# Nanobody substitutions against Spiroplasma putative 50S ribosomal protein L7Ae

Target: MDEKGYNYLGLAMKARKISTGSTLLEQIKKKKVFLVLSVKTMGQTQEKRFSQKCFFYQIPYFNLLNETTLYEKLGINNIKVFGITDINLAKQIIGLITM

Starting nanobody, numbered sequentially: QVQLVESGGGSVQPGESLRLSCQASGRSLRYYAMAWYRQAPGKQRELVARIALGQPIIYGDSAWGRFTISRDNTRNTVYLQMTSLNVEDTAVYYCNGLFLELDETPRLISYWGRGTQVTVSS

This is the structural model for those sequences.
Amino acid sequence: MDEKGYNYLGLAMKARKISTGSTLLEQIKKKKVFLVLSVKTMGQTQEKRFSQKCFFYQIPYFNLLNETTLYEKLGINNIKVFGITDINLAKQIIGLITM
Amino acid sequence: QVQLVESGGGSVQPGESLRLSCQASGRSLRYYAMAWYRQAPGKQRELVARIALGQPIIYGDSAWGRFTISRDNTRNTVYLQMTSLNVEDTAVYYCNGLFLELDETPRLISYWGRGTQVTVSS
């Protein structure tokens, strides 16, 4: 994911259009999440858990975030999975990934 | 809408190789993932391999080390290269495609091919 993608993720965070942590799986089930992004270095068990859940609920999922870039650009060091809860921001990020 | 057409199946002897192809066609294709599944007589359908954008390639236990999935984006085609085939690989092989729909809300839409028979016998 390029620099523009991380900028959109930052915008989503500032706008409080992000789901993380223990509530993310519930919000996926409630169809409040339109895109899920995870860091490349996430453990296989957790990566499989989220990819399978997203597949079941027909939500786009990408395992492509770089932890160093998250820290340097966004100050994030302990969040591995991000749910985007805004339709338009999700579309923008997906568009950049699938160009 | 989207059509998935498998080809390359057939009868071979143990130890031989086959390459399966699955070609996707349709008006507004936005690729997300393509997968091969198989179903032997009397068995449940099982994942053989999946290739997905921005995700690791996944191989099923029965395919690991012998089969390779690959994609040609210019032809909207995914391949399954099968080597060291044995009689237990006899099955109908199905192509499954997942495509992005972005018109309203982002979502994945699933399509299935009709399958291609692979038979391994001496």

Every structure and binding effect described here is computed, not measured.

## Gly54Ser + Leu100Asp

Binder Gly54 shares a backbone hydrogen bond with target Asn63, and Leu100 rests on target Pro60. Would you expect these substitutions to destabilise the complex?

Yes, it is likely greatly destabilised. No reliable pose emerges. Charge beside nonpolar Pro60 may be costly, though either substitution could be responsible.

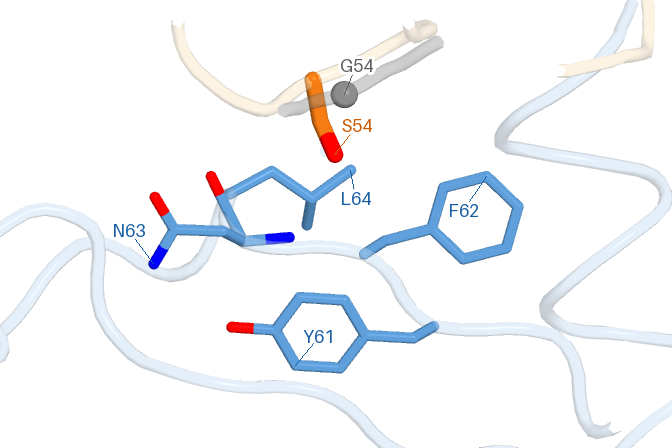
Gly54Ser overlaid on the earlier pose near target Asn63, with the old side chain gray, the new orange and target residues blue. Each close-up shows one of several predicted models, with close polar atoms joined by dashes; the description keeps to bonds found in a majority of the models.

## Leu53Tyr + Pro106Ser

Binder Leu53 touches target Phe62, while Pro106 meets target Phe34, Lys91 and Ile94. What happens to binding with this mutant?

Predicted binding gets much weaker, and the pose is uncertain. Polar serine may suit proline's largely hydrophobic site poorly, but tyrosine could also contribute.

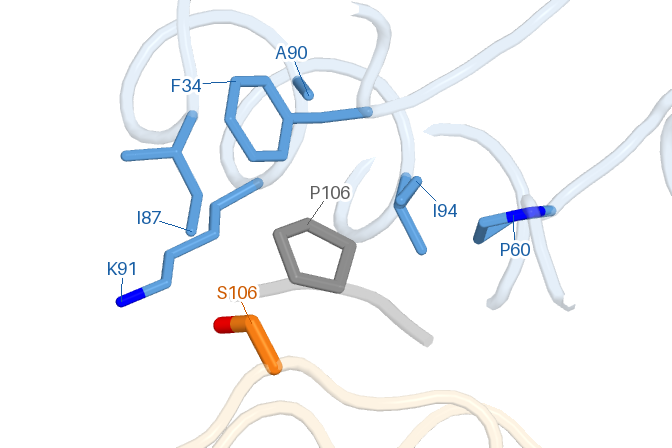
Pro106Ser with target Phe34, Lys91 and Ile94.

## Leu53Arg + Leu108Gln

Binder Leu53 touches target Phe62; Leu108 lies against target Gln58, Ile59 and Pro60, its backbone hydrogen-bonded to Gln58. What should these substitutions do to binding?

Probably strengthen it, so this mutant becomes the baseline. Arg53 makes no lasting contact, while Gln108 keeps the packing and backbone pairing. Binder Arg50 gains a salt bridge to target Glu47, which may help offset hydrogen bonds lost to target Tyr61.

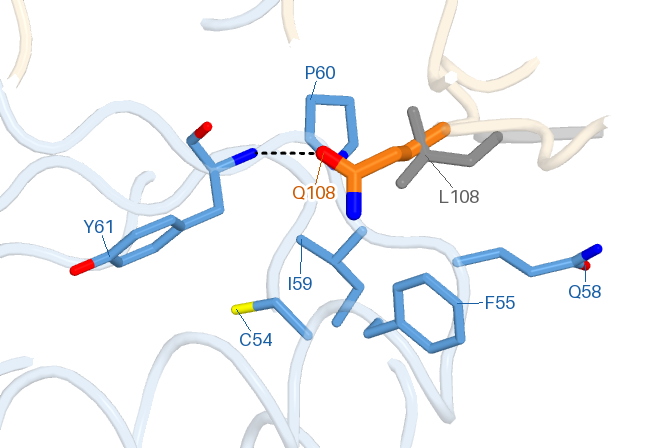
Leu108Gln with target Gln58, Ile59 and Pro60.

## Ile57Leu + Ile58Val

Binder Ile57 grazes target Gln44, and Ile58 contacts target Gln44, Glu47 and Lys48. Would this mutant be preferred over the baseline?

No, the baseline is predicted to bind far better. Neither new residue holds a contact, and binder Arg50's salt bridge disappears. Valine may be too short to replace isoleucine.

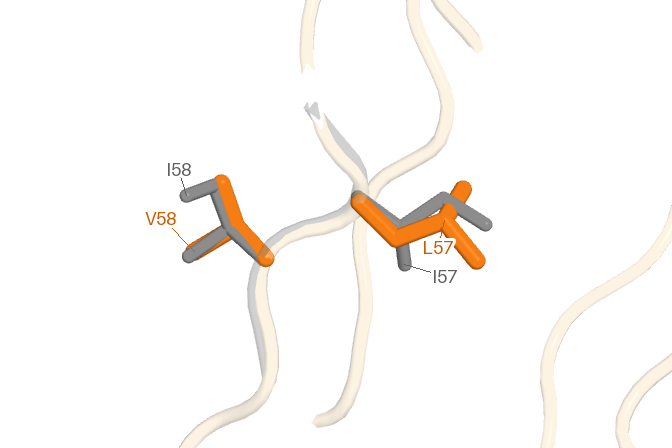
Ile57Leu + Ile58Val, with the old binder overlaid on the new pose.

## Arg50Phe + Pro106Arg

Binder Arg50 pairs with target Glu47, and Pro106 touches target Pro60, Lys91 and Ile94. Does this mutant weaken or strengthen binding?

It sharply weakens predicted binding, leaving no dependable pose. Phenylalanine cannot form a salt bridge, and arginine may repel target Lys91.

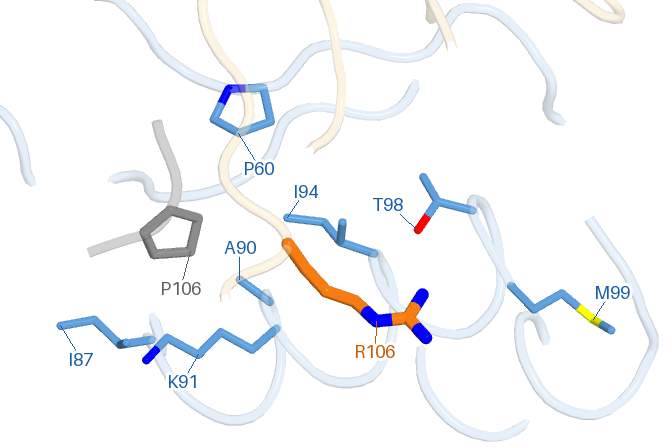
Pro106Arg overlaid on the earlier pose near target Pro60, Lys91 and Ile94.

## Leu98Phe + Thr105Val

Binder Leu98 sits against target Phe55, and Thr105 against target Phe34. If you introduce both substitutions, does binding go down?

Yes, computed binding drops steeply. Val105 keeps its partner, but Phe98 disengages and binder Arg50 loses its salt bridge. The rigid ring may fit poorly.

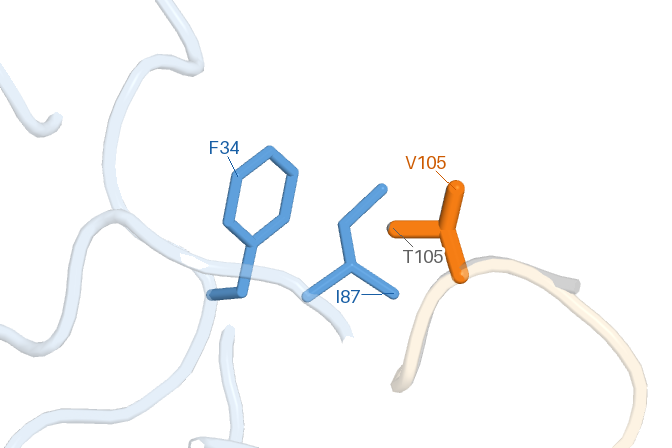
Thr105Val with target Phe34 and Ile87.

## Leu29Ser

Binder Leu29, in CDR1, has no consistent target contact. Would you expect serine to destabilise the complex?

Yes, it is likely destabilised. Ser29 also stays clear. Binder Tyr32 and Arg53 gain contacts with target Thr98, while binder Arg50 and Gln55 lose contacts elsewhere. Leucine may help position the loops.

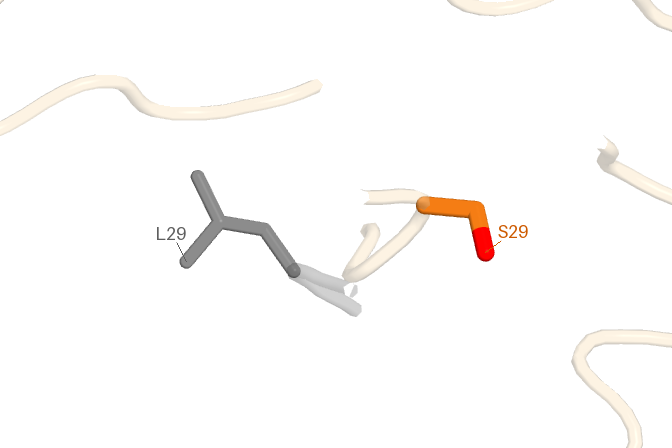
Leu29Ser, with the old binder overlaid on the new pose.

## Gly54Glu + Pro106Tyr

Binder Gly54 brushes target Lys40, Asn63 and Leu64; Pro106 contacts target Pro60, Lys91 and Ile94. What happens to binding here?

It is predicted to get much weaker, with no trustworthy pose. Losing proline's rigidity or placing charge near target Leu64 could explain this.

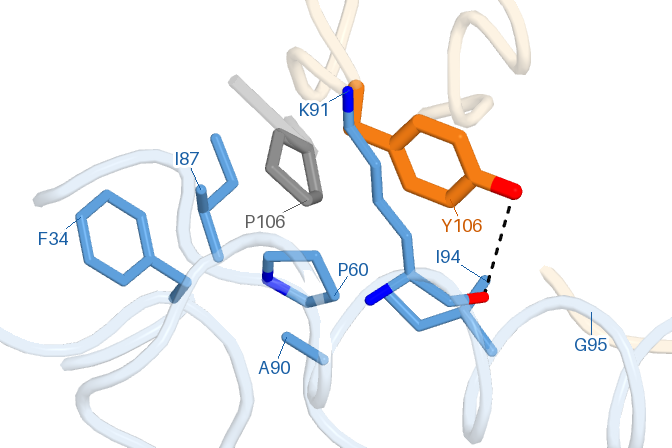
Pro106Tyr with target Phe34, Lys91 and Ile94.

## Phe99Tyr

Binder Phe99, in CDR3, has no consistent target contact. What would you expect tyrosine to do to binding, if anything?

Probably strengthen it, and Tyr99 joins the baseline. It makes no stable contact itself, but binder Gln108 gains a hydrogen bond to target Cys54's backbone, suggesting an indirect effect on the loop.

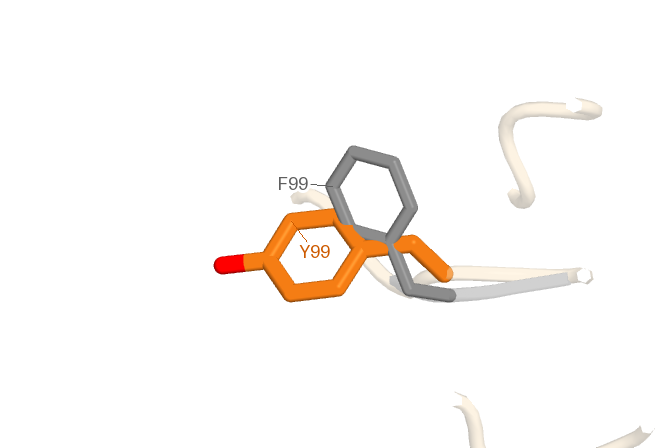
Phe99Tyr in close-up.

## Arg50Leu + Arg107Lys

Binder Arg50 pairs with target Glu47, while Arg107 skims target Gln58 and Pro60. Would this mutant engage the target better than the baseline?

No, predictions strongly favor the baseline, and the mutant's pose is unresolved. Lysine preserves charge whereas leucine cannot form the salt bridge, making position 50 the likelier cause.

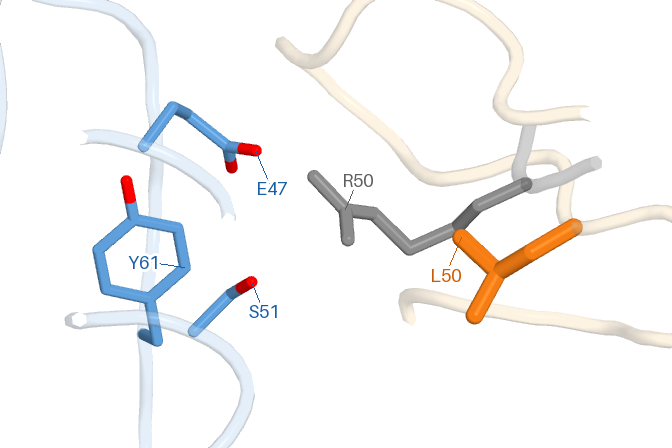
Arg50Leu with target Glu47, Ser51 and Tyr61.

## Gly54Ile + Arg107Tyr

Binder Gly54 lightly touches target Lys40, Asn63 and Leu64, as Arg107 does target Gln58 and Pro60. Do these substitutions weaken or strengthen binding?

They greatly weaken modelled binding. Without a reliable pose, contacts cannot explain why.

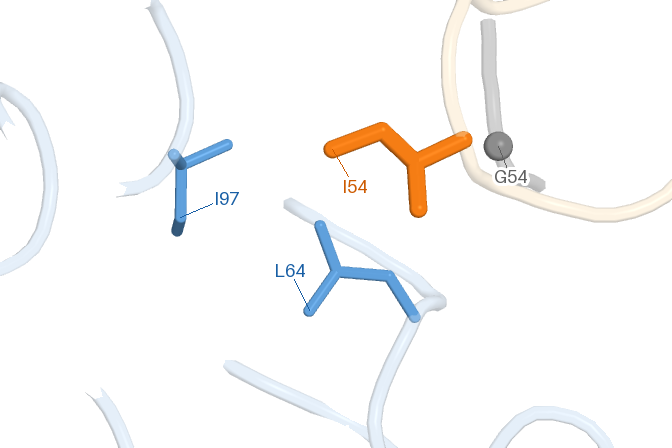
Gly54Ile overlaid on the earlier pose near target Leu64 and Ile97.

## Arg53Leu + Gly54Tyr

Binder Arg53 just reaches target Thr98, and Gly54 brushes target Lys40, Asn63 and Leu64. If you introduce this pair, does binding go down?

No, predicted binding goes up, giving a new baseline. Restored Leu53 meets target Phe62 and Thr98. Tyr54 covers target Phe62, Leu64 and Ile97 and pairs backbones with Asn63. Binder Arg30 also engages target Thr98. The added hydrophobic packing plausibly outweighs the loss of binder Arg50's salt bridge.

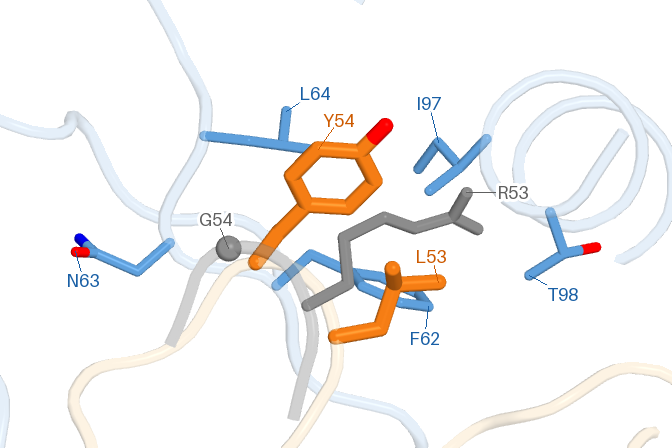
Arg53Leu + Gly54Tyr near target Phe62, Leu64 and Ile97, with the old binder overlaid.

## Pro56His + Leu98Met

Binder Pro56 rests on target Glu47, and Leu98 on target Phe55. Would you expect these substitutions to destabilise the complex?

Yes, probably severely. His56 hydrogen-bonds to target Asn63 and Met98 retains its partner, but binder Arg30, Tyr32 and Leu53 lose contacts. Removing proline may reshape CDR2.

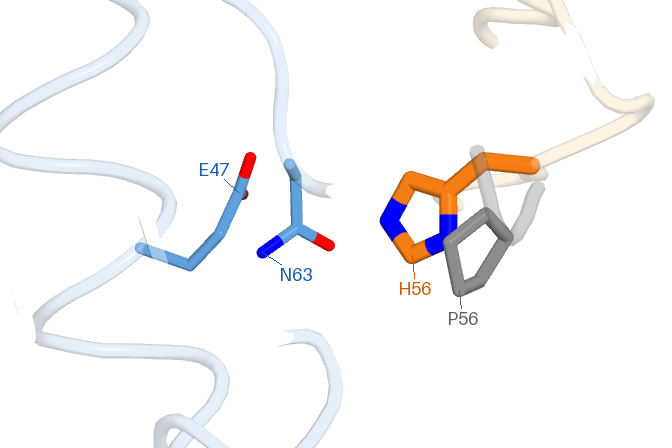
Pro56His near target Glu47 and Asn63, with the old binder overlaid.

## Tyr54His

Binder Tyr54 covers target Phe62, Leu64 and Ile97 and pairs backbones with Asn63. What happens to binding with histidine?

Predicted binding gets much weaker. His54 only grazes target Lys40, Leu64 and Ile97. Its smaller, more polar ring probably covers this hydrophobic patch poorly.

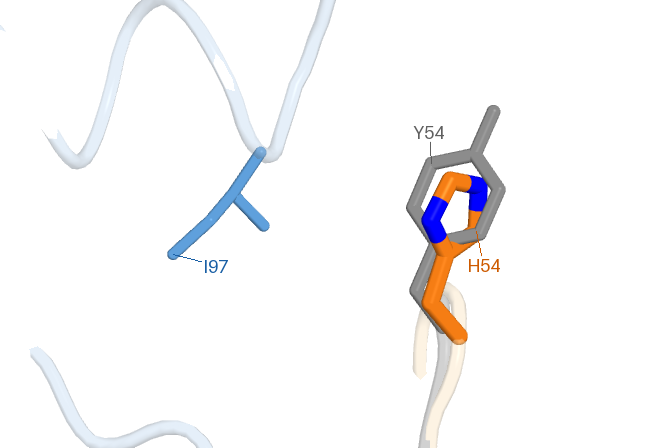
Tyr54His near target Ile97, with the old binder overlaid.

## Pro106Gln

Binder Pro106 nestles against target Lys91 and Ile94. What would you expect glutamine to do to binding?

Probably weaken it greatly. Gln106 merely skims target Phe34 and Ile87, binder Leu100 leaves target Pro60, and binder Leu102 loses its hydrogen bond to target Lys91. Proline likely both packs and braces CDR3.

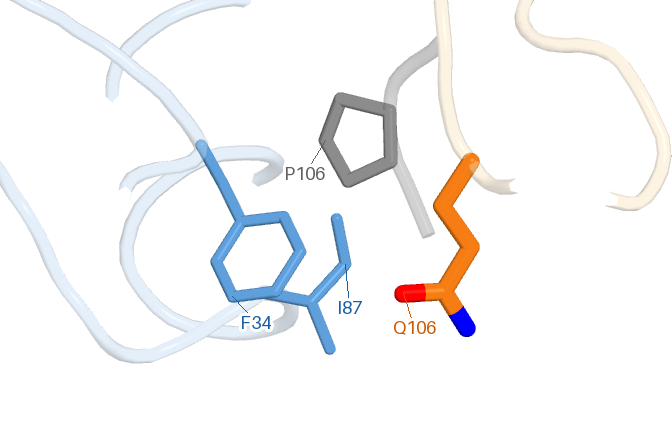
Pro106Gln near target Phe34 and Ile87, with the old binder overlaid.

## Tyr32Ile + Thr105Phe

Binder Tyr32 touches target Pro60 and Phe62 and hydrogen-bonds to Tyr61's backbone; binder Thr105 contacts target Phe34. Would this mutant be preferred?

No, the baseline is expected to bind far better. Phe105 adds contact with target Ile87, but Ile32 keeps only Phe62. Losing tyrosine's ring and hydrogen bond may outweigh that gain.

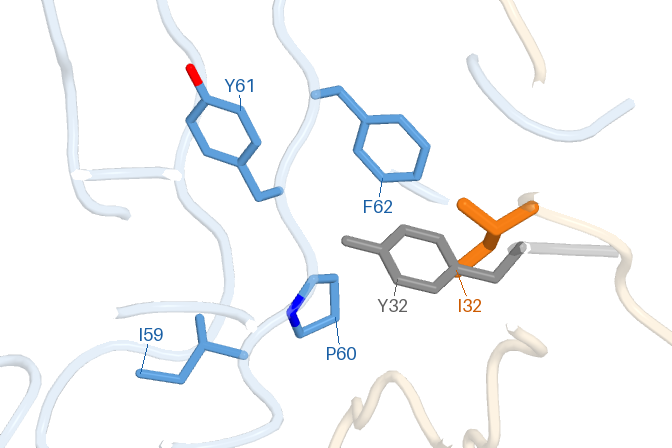
Tyr32Ile with target Pro60, Tyr61 and Phe62.

## What this target wants

The best design carries Gly54Tyr + Phe99Tyr + Leu108Gln. It has a confidently modelled interface and is predicted to bind far better than the starting nanobody.

Its sequence: QVQLVESGGGSVQPGESLRLSCQASGRSLRYYAMAWYRQAPGKQRELVARIALYQPIIYGDSAWGRFTISRDNTRNTVYLQMTSLNVEDTAVYYCNGLYLELDETPRQISYWGRGTQVTVSS

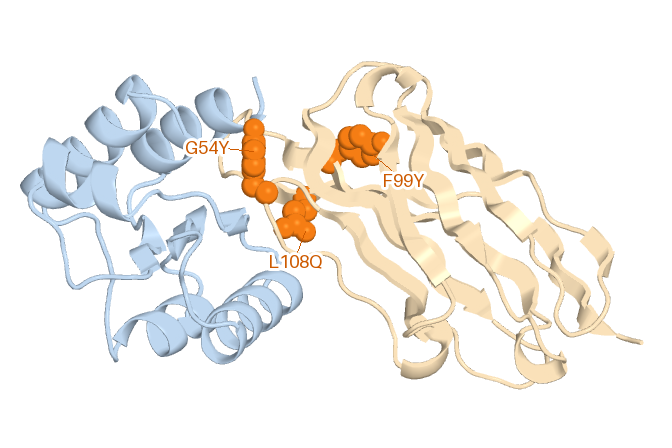
The final complex, target pale blue and binder pale orange, with Gly54Tyr + Phe99Tyr + Leu108Gln as orange spheres.

The predictions favor aromatic and aliphatic cover around target Phe62, supplied by binder Tyr32, Leu53 and especially Tyr54, with hydrogen bonds to the target strand's backbone and from binder Arg30 to target Thr98.

In CDR3, they favor a design with leucines at 98, 100 and 102 against target Phe55, Pro60 and Ile94, and with Pro106 apparently shaping the backbone that bonds to target Lys91. Binder Tyr99 and Leu29 seem to help indirectly, while Gln108's own contribution is not isolated.

They disfavor replacing binder Pro106 or shrinking Tyr54 to histidine. Replacing binder Tyr32, Arg50, Pro56, Ile58 or Leu98 also looks risky, although that evidence comes only from paired substitutions.